Side-chain swaps in a minibinder against a phage integrase N-terminal SAM-like domain

The binder covered a largely helical surface of a phage integrase N-terminal SAM-like domain-containing protein from Moorellaceae. Nonpolar side chains lined the middle of this surface, with charged and polar groups around its rim. The binder, a 68-residue miniprotein, lay against it mainly through its first helix. All structures and binding outcomes described here were computed, and none was measured.

Target sequence: MTGIERNLVIQFEKIAKHVRENSFQSRKRYRWIFIQFLKFVAITYRLQNIKNLAEKHVIAYVTKLIDENKAQSTILSHLSVIRFYFTKIGLPEIAPNQEIFTMSKTLTKK

Starting binder sequence: QESETIEEIIEKLRFNLGLFILFFRYFIKSGDDMTPEERDRLIKKIKKLAKKIGEFADELEKAIEEQQ

Predicted starting complex, target first:
Amino acid sequence: MTGIERNLVIQFEKIAKHVRENSFQSRKRYRWIFIQFLKFVAITYRLQNIKNLAEKHVIAYVTKLIDENKAQSTILSHLSVIRFYFTKIGLPEIAPNQEIFTMSKTLTKK
Amino acid sequence: QESETIEEIIEKLRFNLGLFILFFRYFIKSGDDMTPEERDRLIKKIKKLAKKIGEFADELEKAIEEQQ
């Protein structure tokens, strides 16, 4: 792990240690996912300050996941985690959450 | 065919619509600040998503007709 990557991860972990929502296992998975995003941004943009994370970094990361042919559920879960931590860090809201696209209200049992 | 086939198609359609909105909003907000290569890549992703949306809409139409 490069120094730029380590620097961003350390900044994130200082914030994440105070986040107590969700179960221990969910928090571990959420942090792991966000760290993958941070490593990508650190290498791709040489970002030094976590407060400079922006929508362009999210677009680039989602594009990477699409290009790697990741499953729909994987892309949605990663985007959900990124939105969650953007809120905890105090970053600008990224595009509408995927809430309206995860469950159909027209589902009927017959 | 079970109603889950319609639900699966709707989920795929909603997912691709969500991605389309994410990329298109970003294009509108930041397109002028992109390099030509960045813009071209983003437009290609938007076009691919639009094509998938059309394909899943066609599948949805067929699935509804078969249910009726």

Each mutant was made from, and compared with, the best design up to that point, called the incumbent. Every swap was in the binder, on its first helix unless stated otherwise.

1. Binding with F15L was predicted to worsen. The binder's F15 had rested against target Q72, I75 and L76, whereas the leucine mutant could not be placed on the target with confidence. Leucine is also hydrophobic, but it is smaller and lacks a flat ring, so it probably covered this patch less well. The starting design remained the incumbent.

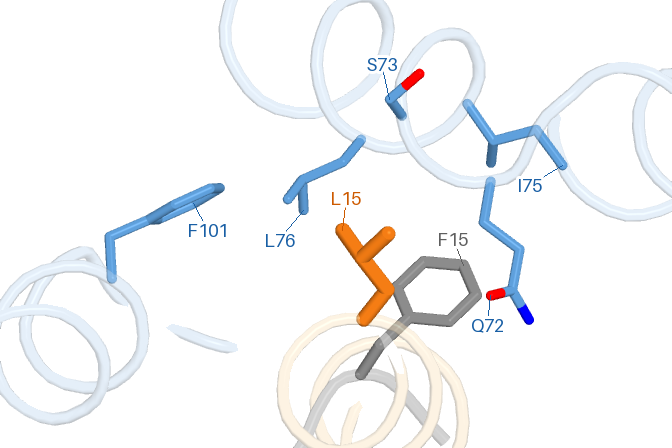
The F15L swap beside target Q72, I75, L76 and F101, with the old side chain in gray, the new one in orange and target residues in blue. Throughout, dashed lines are the polar contacts of just the one model drawn; the description keeps to bonds found in a majority of the models.

2. Against the incumbent, the E11S mutant won on predicted affinity. Glutamate had only grazed target Q72, while serine formed a hydrogen bond with it. A short hydroxyl side chain plausibly fitted this polar edge better than a long, charged one, which is costly to strip of water. S11 was carried forward.

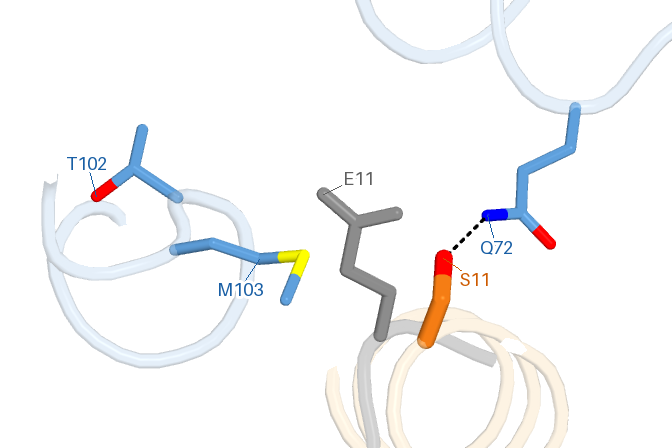
The E11S swap with target Q72, T102 and M103.

3. With Y26D, the binder was expected to bind much less tightly. Tyrosine had lain across target E55, K56 and I59, and with aspartate no reliable binding arrangement emerged. The swap removed a broad ring and put a negative charge near E55, either of which could have been responsible. Y26 was kept.

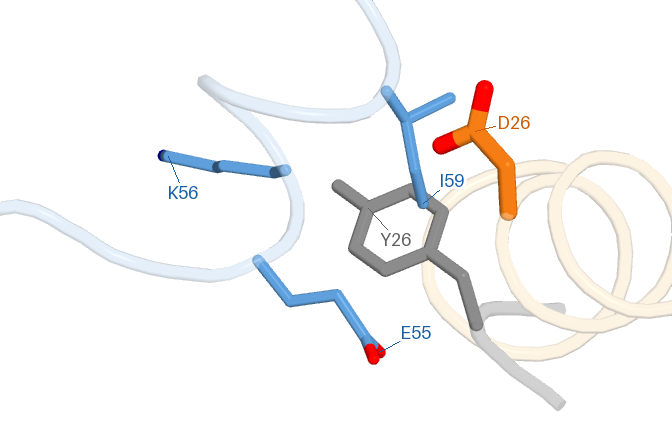
The Y26D swap with target E55, K56 and I59.

4. The model indicated that F15Y, L19V and F23M together greatly weakened the interface. In the incumbent, F15 met target Q72, I75 and L76, L19 met I66 and F101, and F23 met I59, V62 and I66. The mutant's position on the target was uncertain. Adding a hydroxyl, shortening a side chain and replacing a ring with a flexible chain could each have disturbed this nonpolar face, but their effects could not be separated. None was retained.

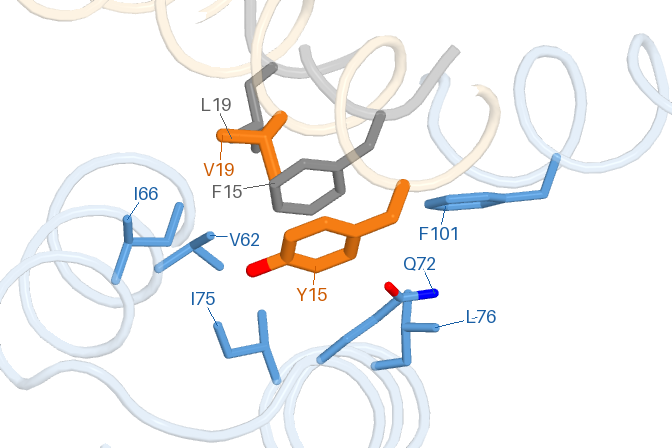
The F15Y and L19V swaps with target V62, I66, Q72, I75, L76 and F101.

5. Binding with L19K was predicted to worsen sharply. Leucine had sat against target I66 and F101, and the lysine mutant found no well-defined placement. Those neighbours offer nothing to offset a buried positive charge, which was the likely difficulty. The incumbent stood.

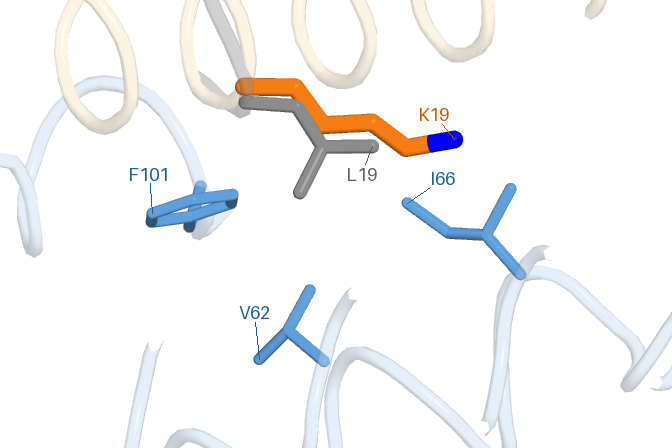
The L19K mutant laid onto the earlier design's pose, with target V62, I66 and F101.

6. The K12Y mutant roughly tied with the incumbent on computed affinity. Tyrosine, like lysine, only brushed target Q72, so the ring apparently found little to cover. Elsewhere, binder R14 gained contact with target T102 and binder L22 with target P96, without evident benefit. K12 stayed.

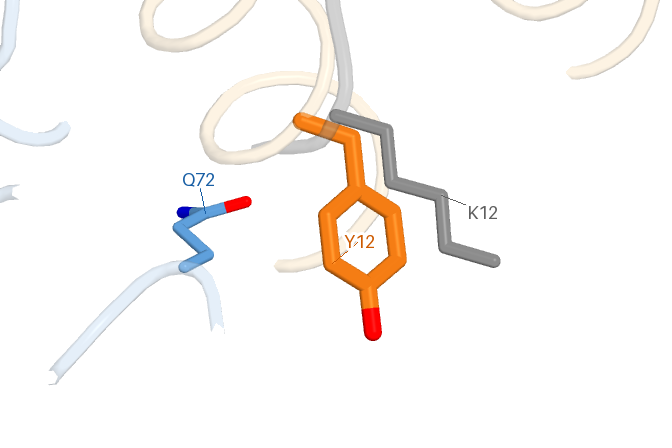
The K12Y swap with target Q72.

7. With L19F, the binder was expected to bind less tightly. Phenylalanine kept the leucine's contacts with target I66 and F101 and also reached V62, I75, L76 and L79, but binder L22 lost its contact with L79. The ring may have crowded a space that leucine already filled adequately, since touching more residues need not mean fitting them better. L19 was kept.

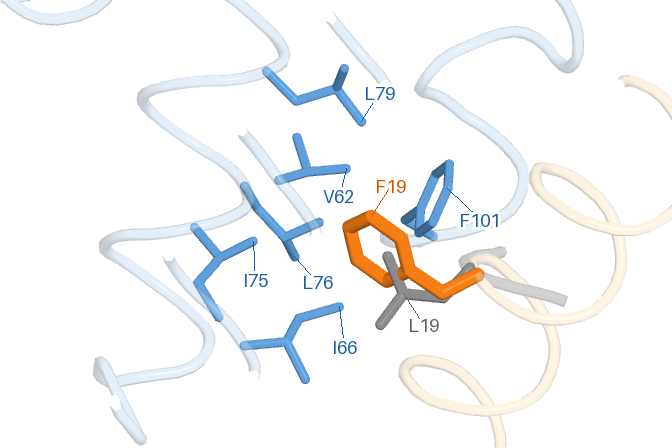
The L19F swap with target V62, I66, I75, L76, L79 and F101.

8. According to the model, R14A strengthened the interface. Arginine had donated a hydrogen bond to the backbone of target I100 in the starting design, but in the incumbent it only skimmed I100 and M103. Alanine lightly touched these residues as well as F101 and S104, while binder L22 gained target V62 and P96 and lost L79. Removing a long, poorly engaged side chain may have let the helix settle more comfortably, and alanine itself favors helical structure. A14 joined S11 in the incumbent.

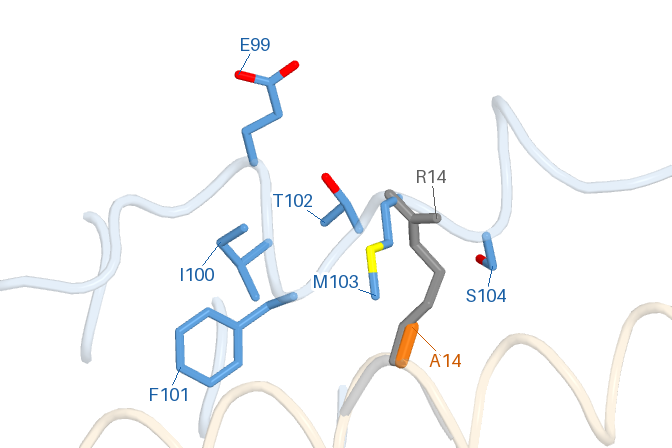
The R14A swap with target I100, F101, M103 and S104.

9. Predicted binding with E66Q held about level. This position lay on the binder's second helix, and neither glutamate nor glutamine made lasting contact with the target. Binder E7 lost a contact with target T108, at no apparent cost. The result suited a position outside the interface, and the swap was not adopted.

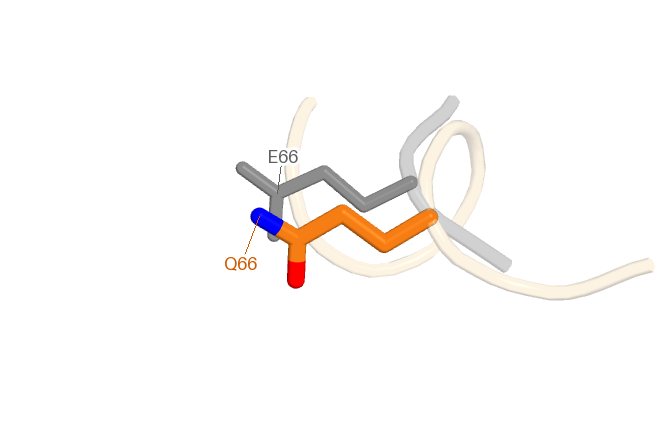
The E66Q swap, with no target residue near enough to be drawn.

10. Against the incumbent, the F15W mutant lost heavily on predicted affinity. Tryptophan kept the contacts with target Q72, I75 and L76 and added F101. However, the hydrogen bond from binder S11 to Q72 disappeared, as did the contact of binder F23 with target V62 and the salt bridge from binder K45 to target D67. Such scattered losses suggested that the larger ring had shifted the binder on the surface. F15 remained.

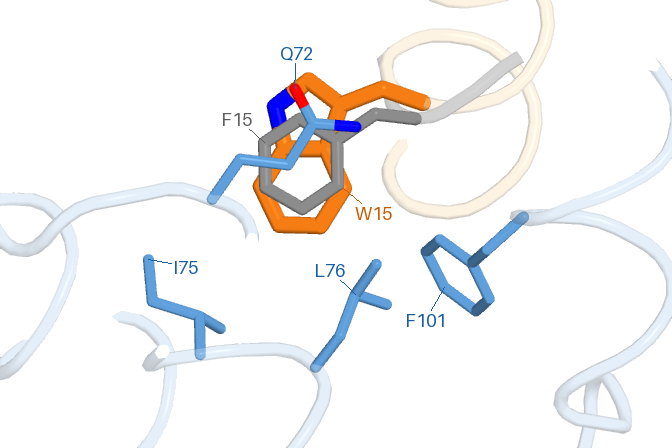
The F15W swap with target Q72, I75, L76 and F101.

11. With L19F, L22A and F23W, the binder was expected to bind far less tightly. L19 had contacted target I66 and F101, L22 had contacted I59, V62 and P96, and F23 had contacted I59, V62 and I66. No trustworthy complex was obtained for the mutant. L19F had already been unfavorable alone in an earlier incumbent, and a gap at position 22 or extra bulk at 23 may have added to the damage. All three swaps were discarded.

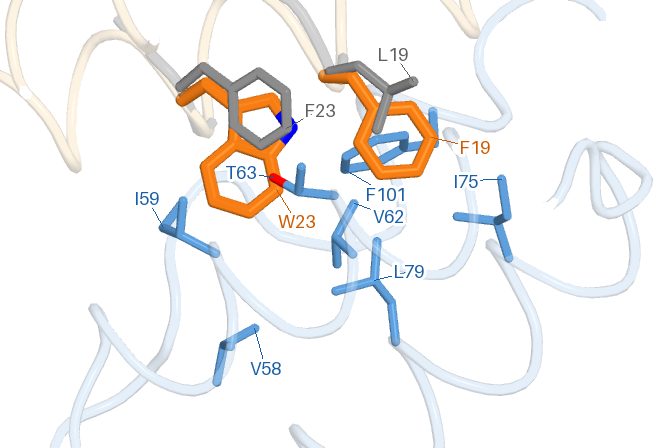
The F23W and L19F swaps laid onto the earlier design's pose, with target I59, V62, I75, L79 and F101.

12. The model found that L22M, K29R and G31K together strengthened the interface. Methionine kept the leucine's contacts with target I59 and V62 and exchanged P96 for L79. Arginine preserved the lysine's salt bridge to target E55, and position 31 had no persistent target contact before or after. Binder E7 lost touch with target T108, and binder F23 with target I66. Flexible methionine may have fitted the nonpolar surface better, and replacing glycine may have steadied the helix, but no swap could be credited alone. All three were carried forward.

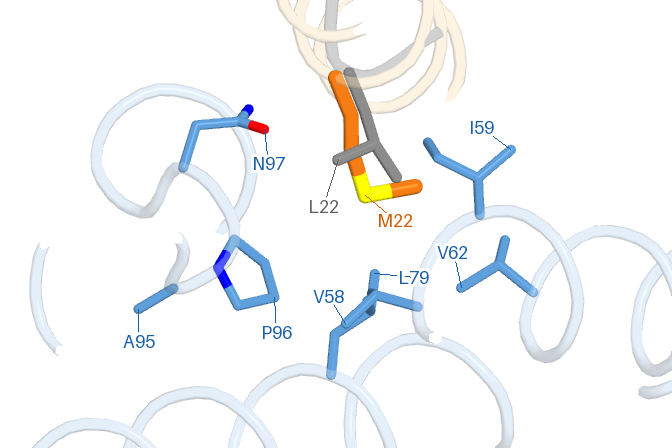
The L22M swap with target I59, V62, L79 and P96.

13. Binding with K12Q was predicted to worsen. Lysine had made only glancing contact with target Q72, whereas glutamine formed a hydrogen bond to it. The contacts did not explain the decline, and loss of charge alone seemed insufficient, since uncharged tyrosine had been tolerated earlier. K12 was retained.

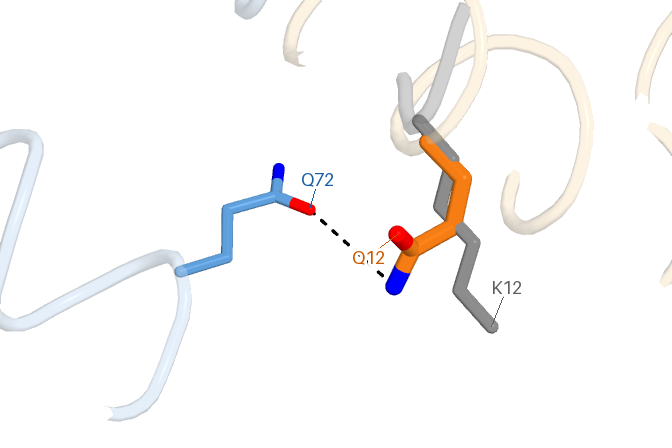
The K12Q swap with target Q72.

14. Against the current incumbent, a second F15L mutant lost by a wide margin on computed affinity. F15 by then contacted target Q72, I75, L76 and F101, while leucine reached only Q72 and L76. This supported the earlier inference that leucine underfilled the site. Taken with the tryptophan result, it pointed to a space closely matched to phenylalanine, which was kept.

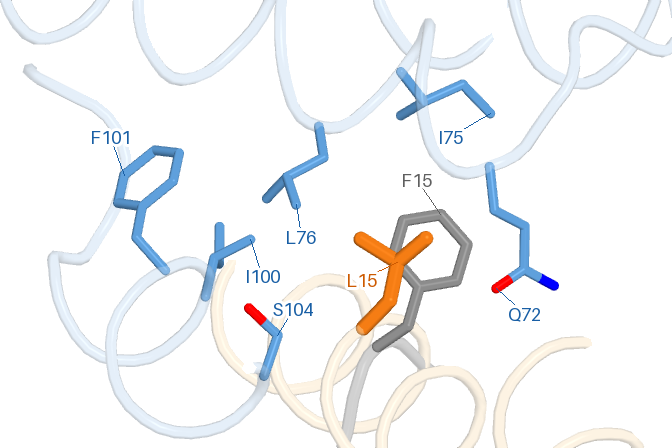
The F15L swap with target Q72, I75, L76 and F101.

15. With A14G, the binder was expected to bind less tightly. The alanine methyl group had come to rest against target S104, whereas glycine made only faint contact with I100 and F101. Glycine removed that small packing surface and probably loosened the helix. The position thus seemed to favor a small side chain over either arginine or none, and A14 stayed.

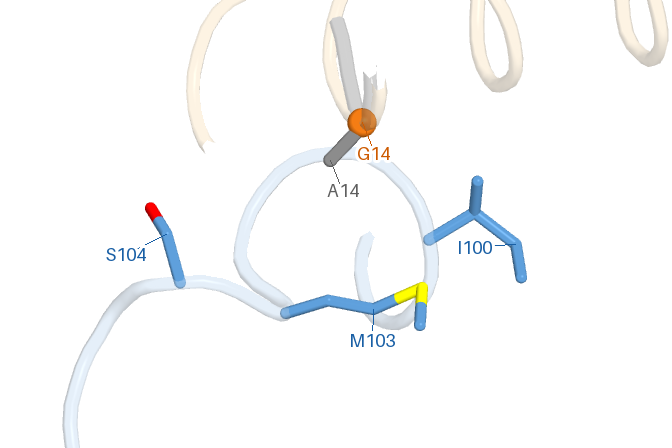
The A14G swap with target I100, M103 and S104.

16. In the model, I10W left the strength of the interface about the same. Isoleucine had contacted target L107, while tryptophan lay against S104 instead, and binder F15 lost its contact with target F101. The larger side chain appeared to trade contacts at the edge of the site without net gain. The incumbent was unchanged.

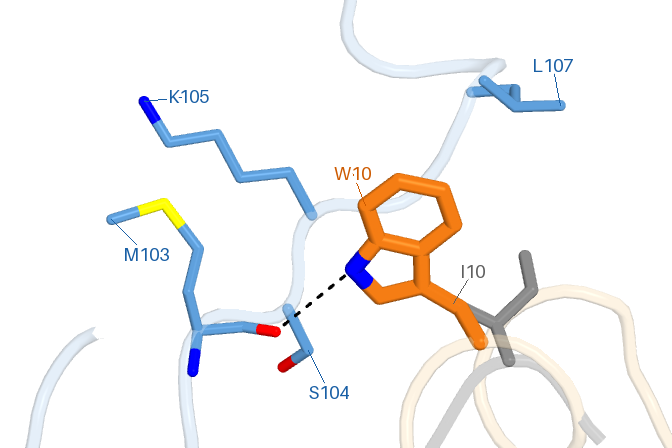
The I10W swap with target S104 and L107.

The best design overall was mutant 12, which carried E11S, R14A, L22M, K29R and G31K. Its predicted binding was far better than that of the starting design, and its interface was modelled with confidence.

Final binder sequence: QESETIEEIISKLAFNLGLFIMFFRYFIRSKDDMTPEERDRLIKKIKKLAKKIGEFADELEKAIEEQQ

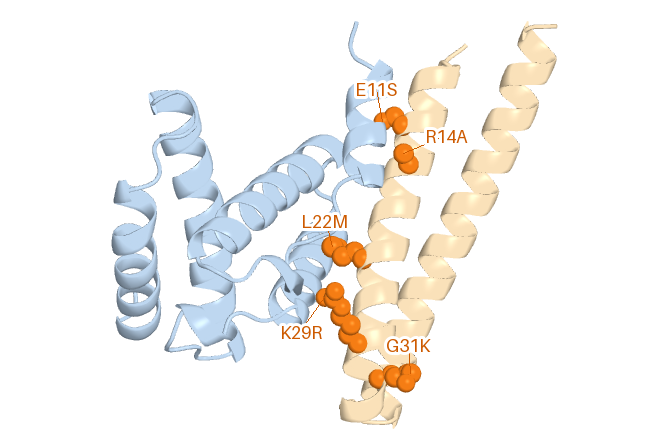
The whole final complex, with the target in pale blue, the binder in pale orange and the side chains that differ from the start as orange spheres.

The predictions favored a helix with a closely fitted hydrophobic face. Binder position 15 was best served by phenylalanine, against target Q72, I75, L76 and F101, and position 19 by leucine, against F101. M22 and F23 covered target I59 and V62, with M22 also reaching L79, although neither position was varied alone. At one end, Y26 spanned target E55, K56 and I59, while binder R25 and R29 formed salt bridges with E55. At the other end small residues were preferred, with S11 hydrogen bonding to target Q72 and S104, and A14 resting on S104. Binder positions 10, 12 and 66 offered no gain from the swaps tried.

The predictions argued against a charge at position 19, aspartate at 26, a smaller or larger side chain at 15, a ring at 19, and arginine or glycine at 14. Overall, they favored side chains matched in size and polarity to the target surface beneath them over those that merely added contacts.